The target is a STAS/SEC14 domain-containing protein from Rhodospirillales.

Target sequence: MIELLPETKGNLIAVKMSGTVTEADMDMYFGRVEEIFLQERIEHLLLDWSELDGWAPGARTVGTWFGMHHRALMGRVAVLADNIWEDETVRITDIFQSATVRRFTPAEREKAMAWIREG

Starting minibinder sequence: MEVPVENPKNDILRVFIVDGERISMQKYRREGGEWVLIDEISIKRDDEEAREYARLLFRTIEIIKANYLNSEEAKRRADEALEILREILRR

Predicted starting complex, target first:
């Protein structure tokens, strides 16, 4: 499941990914977020993976293309994730060429938000 | 088919190019009164990952057509692009 979080406003998109993320989840997410990217100067992303189990076939690849689609505009990307997601955080860093990507534990949500707001 | 969309708040122009061989996005930034190409994604429509990228482009072009195009010619071009993408998605 993917849900847009209430912290989404101004130049920040905040998204929670939970359970097994499907292509249908990514499609719904793209519709909501693409309108924001078309209308706003988005510079920051919060990815909440605290309840993420993984990706269904095709969903991970579509997420990669979406990241590459918007990569030149991102400043700070915070990932709330357990250390089991370290390799995926490295992949996010590769996708967002110009962004600064940083992983925080799920308990460090407020620290992550403070770090985003400094940028 | 070329489907352009501009975000004036960040000076970025994206041009979606959909034809019988490739599906692409070119990204330009306005610099000194000119559009400078700063990024491009382009894949063959028969590539293994073409379906996943076509899904993204289909969604994006639907949104652009619905809210960001104001001429019948532009809307017609978007419809042609959507038909090509729909065929890729049927694979």
């Amino acid at each position: 499941m993917i849900e847009l979080l209430p912290e989404t406003k101004g130049n920040l998109i905040a998204v929670k990914m939970s359970g097994t993320v499907t292509e249908a989840d990514m499609d719904m997410y793209f519709g909501r977020v693409e309108e924001i990217f078309l209308q706003e100067r988005i510079e920051h992303l919060l990815l909440d993976w605290s309840e993420l189990d993984g990706w269904a076939p095709g969903a991970r690849t579509v997420g990669t293309w979406f990241g590459m689609h918007h990569r030149a505009l991102m400043g700070r990307v915070a990932v709330l994730a357990d250390n089991i997601w370290e390799d995926e955080t490295v992949r996010i860093t590769d996708i967002f060429q110009s962004a600064t990507v940083r992983r925080f534990t799920p308990a460090e949500r407020e620290k992550a938000m403070a770090w985003i707001r400094e940028g | 088919m070329e489907v352009p969309v501009e975000n004036p708040k960040n000076d970025i122009l994206r041009v979606f190019i959909v034809d019988g061989e490739r599906i692409s996005m070119q990204k330009y930034r306005r610099e000194g009164g000119e559009w400078v190409l700063i990024d491009e994604i382009s894949i063959k429509r028969d590539d293994e990952e073409a379906r996943e990228y076509a899904r993204l482009l289909f969604r994006t072009i639907e949104i652009i057509k619905a809210n960001y195009l104001n001429s019948e010619e532009a809307k017609r071009r978007a419809d042609e692009a959507l038909e090509i993408l729909r065929e890729i998605l049927r694979r």

All structures and outcomes here are computed predictions, not experimental measurements.

## Candidate 1: position 56

Under the replacement of leucine 56 by alanine, the interface is predicted to weaken. From the binder's first helix, Leu56 reaches the target's Phe30, Trp65, Phe66 and His69. Alanine only grazes Phe30 and Trp65, and probably leaves this aromatic patch underfilled.

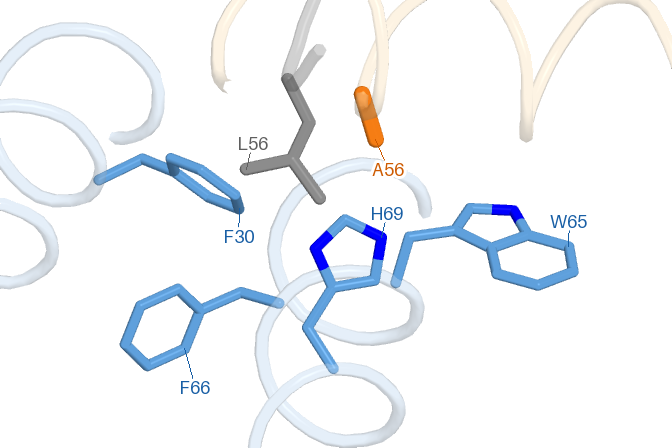
Leucine 56 to alanine, with the old side chain in gray, the new in orange, and target Phe30, Trp65, Phe66 and His69 in blue. In every panel, a dashed line is a polar contact in that particular model; the text counts only contacts that most of the models share.

## Candidate 2: positions 5 and 55

Following valine 5 to leucine and arginine 55 to isoleucine, the binder is expected to bind far more weakly. Val5, on the first strand, touches target Leu38, and helical Arg55 lies against target Asp27. Losing a positive charge beside an acid may hurt, but the variant cannot be placed reliably, and neither replacement is tested alone.

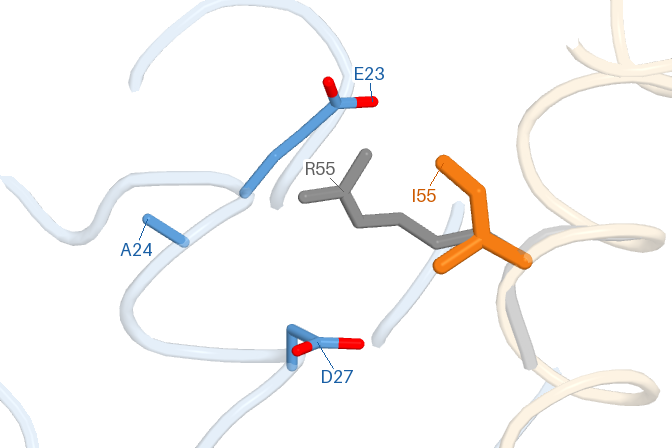
Arginine 55 to isoleucine, overlaid on the earlier pose, near target Glu23, Ala24 and Asp27.

## Candidate 3: position 7

Against the best design so far, the asparagine 7 to arginine variant loses heavily on predicted affinity. On the first strand, Asn7 hydrogen-bonds to the target backbone at Phe37 and Glu40. The variant's position is uncertain, but a long arginine plausibly cannot fit where the short amide does.

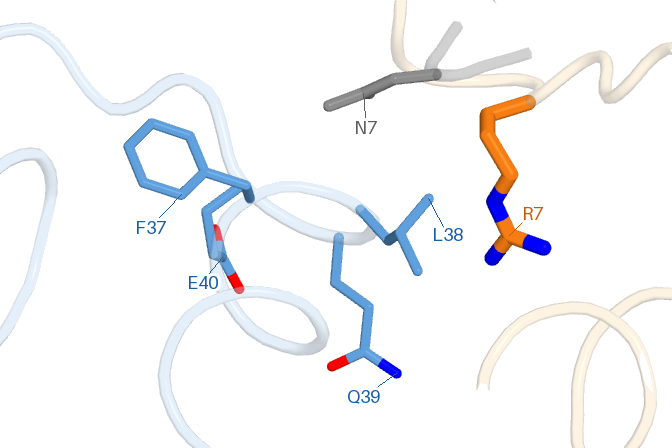
Asparagine 7 to arginine, overlaid on the earlier pose, beside target Phe37 through Glu40.

## Candidate 4: position 63

Isoleucine 63 to threonine is worth a look, because it impairs modelled binding. Ile63, in the first helix, rests against Gly31, Glu34 and Glu35 of a target helix, whereas threonine reaches only Glu35. Glycine exposes a shallow surface that the larger, nonpolar side chain probably covers better.

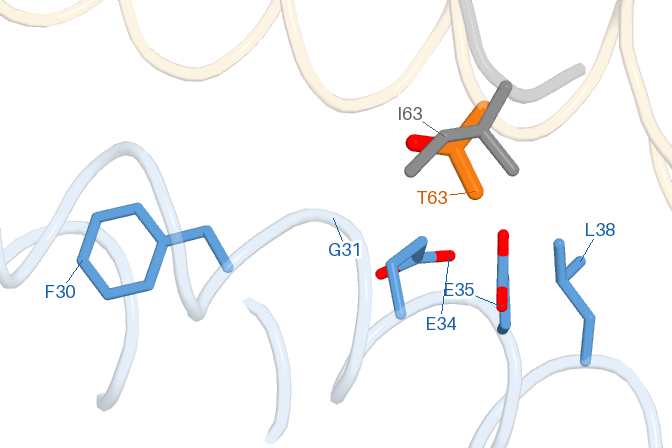
Isoleucine 63 to threonine, facing target Gly31, Glu34 and Glu35.

## Candidate 5: positions 9 and 38

With lysine 9 to histidine and isoleucine 38 to methionine, predicted binding goes down sharply. The loop residue Lys9 forms a salt bridge with target Glu40 and a hydrogen bond to the backbone of target Gln39. Ile38, on the fourth strand, just brushes target Ala72. Mostly neutral histidine is a poor salt-bridge partner, but with two replacements and no dependable pose, the cause stays open.

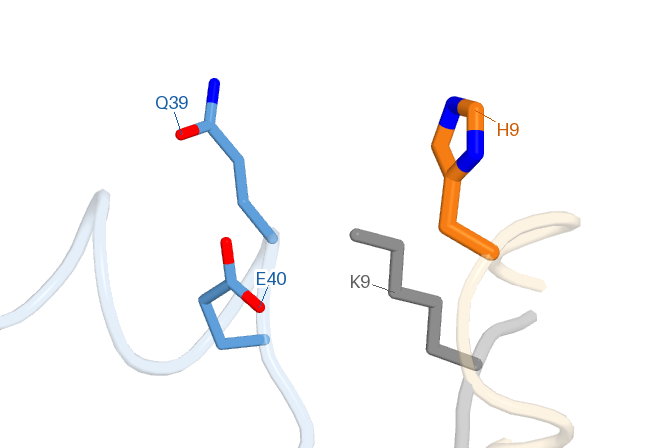
Lysine 9 to histidine, near target Gln39 and Glu40.

## Candidate 6: position 51

Under arginine 51 to lysine, the modelled interface becomes neither stronger nor weaker. Arg51, in the first helix, pairs with target Glu23, while lysine finds no lasting partner. That salt bridge seems dispensable, and the starting design remains the best design so far.

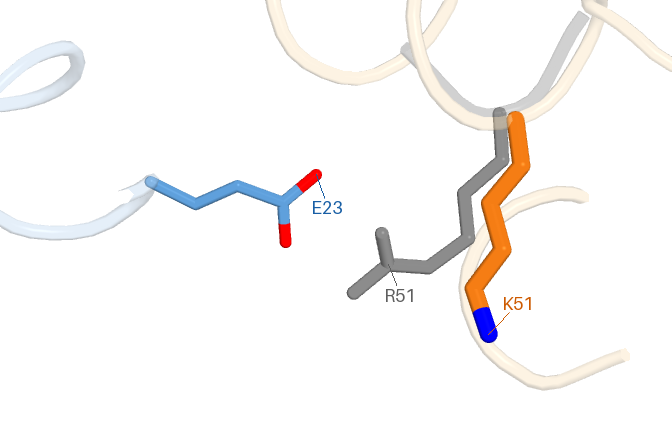
Arginine 51 to lysine, near target Glu23.

## Candidate 7: position 56

Following leucine 56 to tyrosine, the binder is predicted to bind more weakly. Tyrosine keeps leucine's target partners, Phe30, Trp65, Phe66 and His69. Some contacts appear elsewhere, but the binder's Ile41 and Glu49 lose touch with Trp65. The bulky ring may disturb nearby packing, so taken with alanine, this suggests a site for a medium-sized side chain.

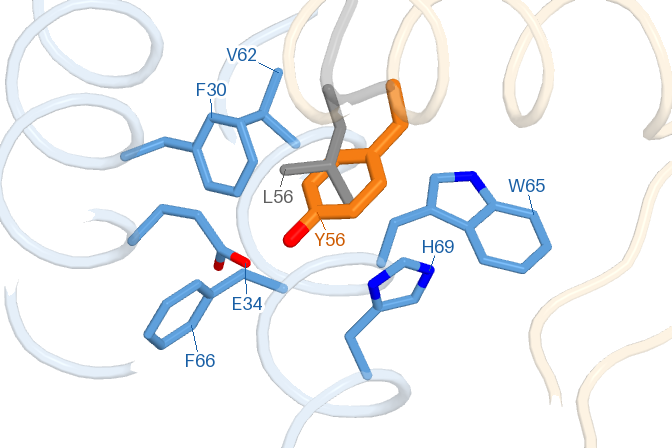
Leucine 56 to tyrosine, among target Phe30, Trp65, Phe66 and His69.

## Candidate 8: positions 41 and 55

Against the best design so far, the variant with isoleucine 41 to threonine and arginine 55 to tryptophan loses badly on computed affinity. Ile41, on the fourth strand, covers target Trp65, Met68 and His69, and Arg55 adjoins target Asp27. No trustworthy pose emerges. Reduced hydrophobic cover, the lost charge or tryptophan's bulk could each contribute.

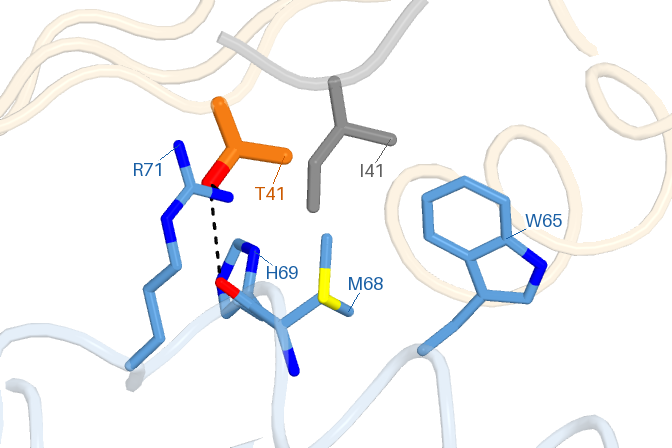
Isoleucine 41 to threonine, near target Trp65, Met68 and His69.

## Candidate 9: position 10

Asparagine 10 to aspartate leaves predicted binding about where it is. Both residues lie against target Arg41 from a binder loop, and the new negative charge forms no salt bridge with it. Contacts shift elsewhere without net benefit, so the replacement is not kept.

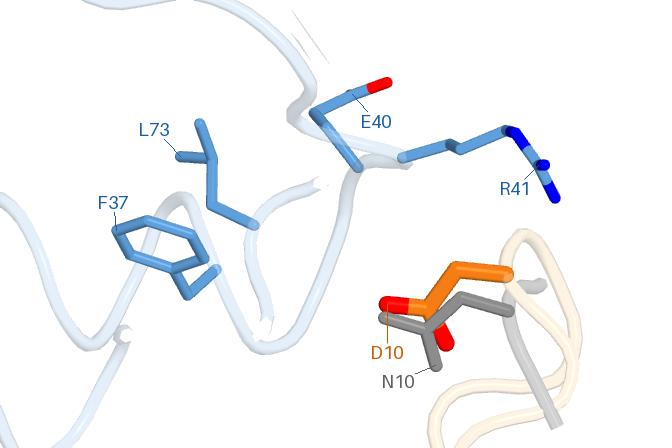
Asparagine 10 to aspartate, beside target Glu40 and Arg41.

## Candidate 10: position 27

With lysine 27 to valine, predicted binding goes up. On the third strand, Lys27 hydrogen-bonds to the backbone of target His69, whereas valine sits against target Ala72. The binder's Thr60 also gains a hydrogen bond to His69, and its Arg59 meets target Phe30. A compact, strand-favoring residue may let the surfaces settle together better. This becomes the best design so far.

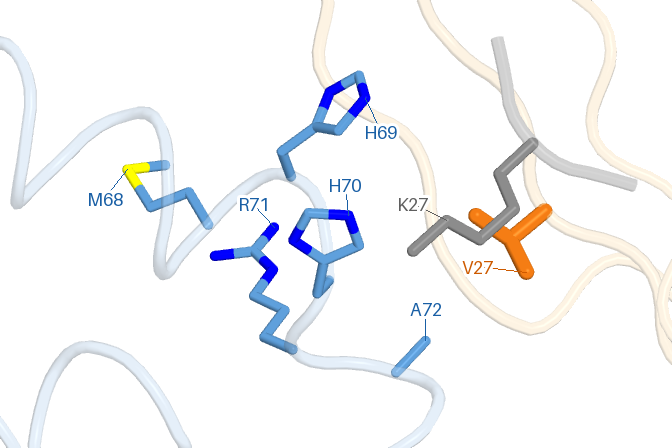
Lysine 27 to valine, near target His69 and Ala72.

## Candidate 11: positions 40 and 56

Under glutamate 40 to glutamine and leucine 56 to isoleucine, the interface is predicted to strengthen. Binder position 40, on the fourth strand, only skims target Arg71 before and after. In the Val27 design, Leu56 touches target Phe30 and Trp65, and isoleucine adds His69, while the binder's Glu52 gains a hydrogen bond to Trp65. Similar bulk with different branching may fit better, though the credit cannot be divided. Both replacements join Val27 in the best design so far.

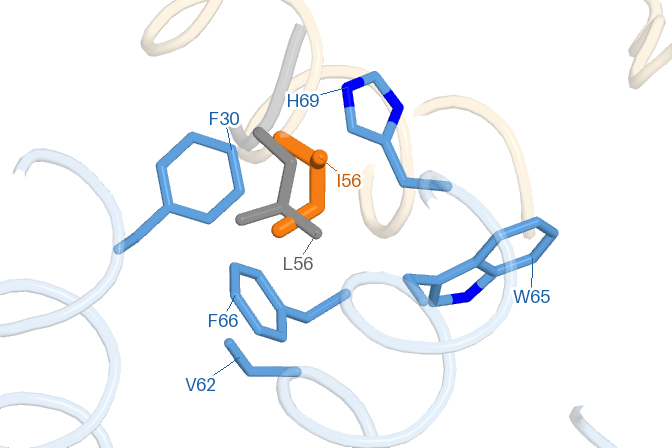
Leucine 56 to isoleucine, among target Phe30, Trp65 and His69.

## Candidate 12: position 14

Following arginine 14 to isoleucine, the binder is expected to bind much more weakly. From the second strand, Arg14 forms a salt bridge with target Glu34. Isoleucine has neither the charge nor the reach to do so, which may explain why the variant finds no convincing placement.

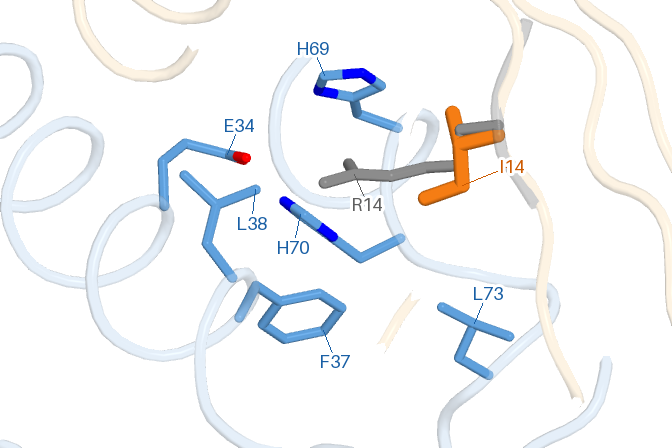
Arginine 14 to isoleucine, near target Glu34, Phe37 and Leu38.

## Candidate 13: positions 12 and 38

Against the best design so far, the variant with isoleucine 12 to phenylalanine and isoleucine 38 to valine loses by a wide margin on predicted affinity. On the second strand, Phe12 keeps isoleucine's contact with target Leu73 and adds target Ala72, while the shorter Val38 nearly loses Ala72. These modest shifts do not explain so large a drop.

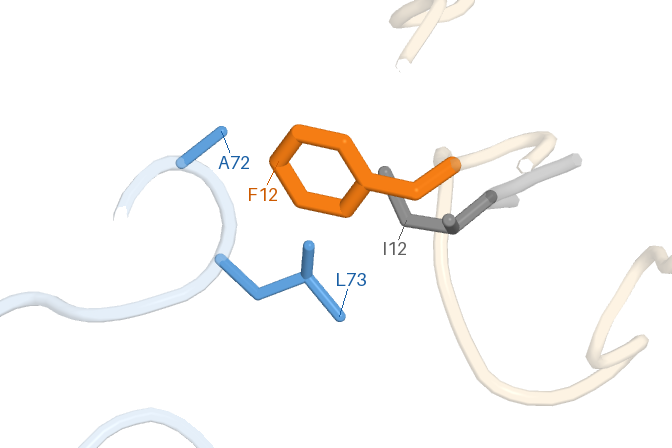
Isoleucine 12 to phenylalanine, beside target Ala72 and Leu73.

## Candidate 14: position 14

Arginine 14 to serine deserves attention because it severely impairs modelled binding. The salt bridge to target Glu34 disappears, and serine makes no stable contact. The binder's Val27, Arg55 and Ile64 lose contacts too. Since polar and nonpolar substitutes both fare poorly, arginine's long, charged side chain probably matters.

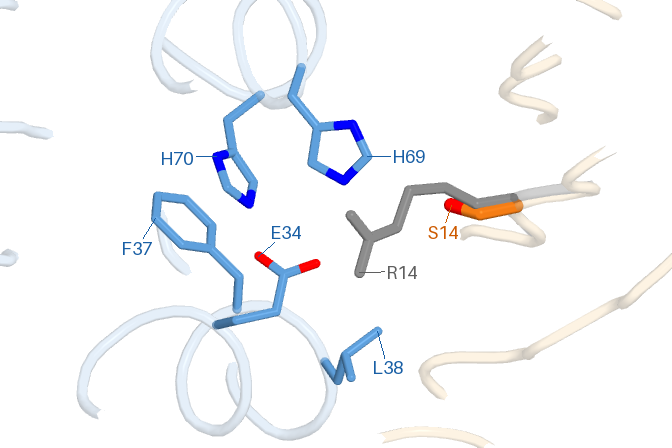
Arginine 14 to serine, near target Glu34, Phe37 and Leu38.

## Candidate 15: position 10

With asparagine 10 to glycine, predicted binding stays put. Glycine gives up the contact with target Arg41, and the binder's Asn7 and Lys9 lose bonds to the target. Binder Asp11 gains a salt bridge with Arg41, so the loop may compensate by rearranging. The replacement is not carried forward.

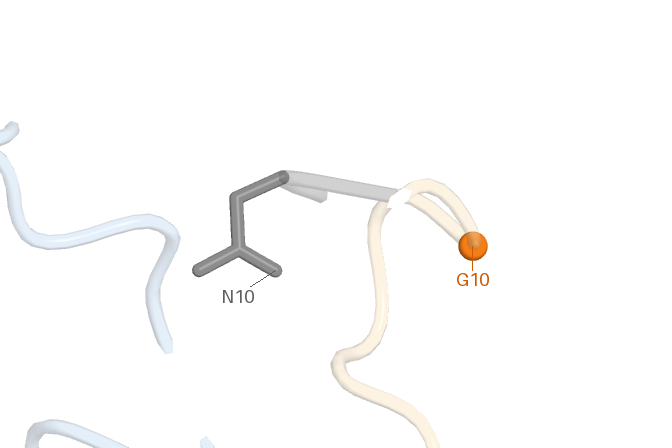
Asparagine 10 to glycine, with the old binder overlaid on the new pose and no target residue close enough to draw.

## Candidate 16: positions 25 and 60

Under methionine 25 to leucine and threonine 60 to lysine, the computed interface becomes far weaker. Position 25, on the third strand, still touches target His69. In the first helix, Lys60 trades threonine's hydrogen bond to His69 for a salt bridge with target Glu34 and contact with target Phe30. The binder's Val5, Phe16 and Val27 lose their contacts. Lysine may crowd the interface, but its effect cannot be separated from leucine's.

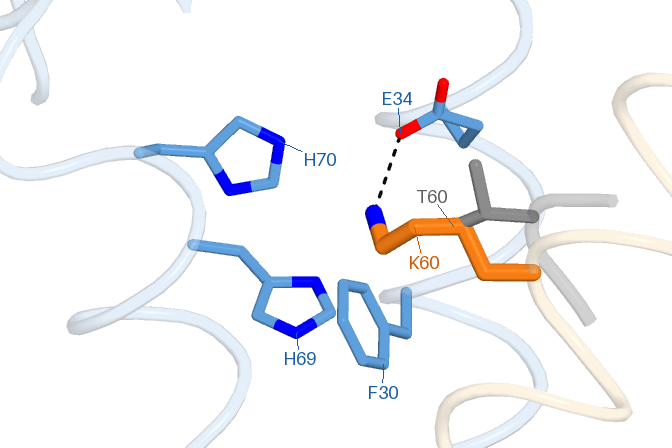
Threonine 60 to lysine, among target Phe30, Glu34 and His69.

## What the predictions favor

The best design overall is candidate 11, carrying lysine 27 to valine, glutamate 40 to glutamine and leucine 56 to isoleucine. It is predicted to bind far better than the starting design, with a confidently modelled interface.

Final sequence: MEVPVENPKNDILRVFIVDGERISMQVYRREGGEWVLIDQISIKRDDEEAREYARILFRTIEIIKANYLNSEEAKRRADEALEILREILRR

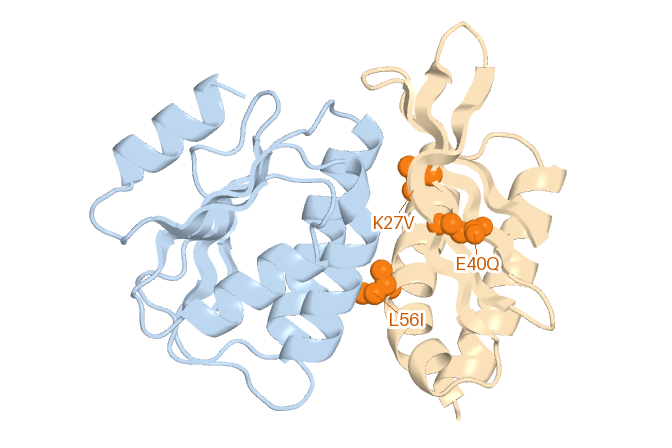
The final complex, with the target in pale blue, the binder in pale orange and the side chains that differ from the start as orange spheres.

The predictions favor close nonpolar packing against the target's helices. Binder position 56 suits a medium aliphatic residue facing target Phe30, Trp65 and His69, with alanine apparently too small and tyrosine too large. Position 63 prefers isoleucine to threonine over target Gly31, and position 27 prefers valine to lysine beside target Ala72.

Among polar residues, the models favor keeping the binder's Arg14, paired with target Glu34, and avoiding a long arginine in place of Asn7, which bonds to the target backbone. The binder's Lys9, Ile12, Ile38, Ile41, Arg55 and Thr60 are sensible to retain, though they are changed only in pairs. Positions 10 and 51 tolerate the replacements tried. Adding bulk or charge merely to gain a contact is best avoided, since predicted binding can fall even as new contacts appear.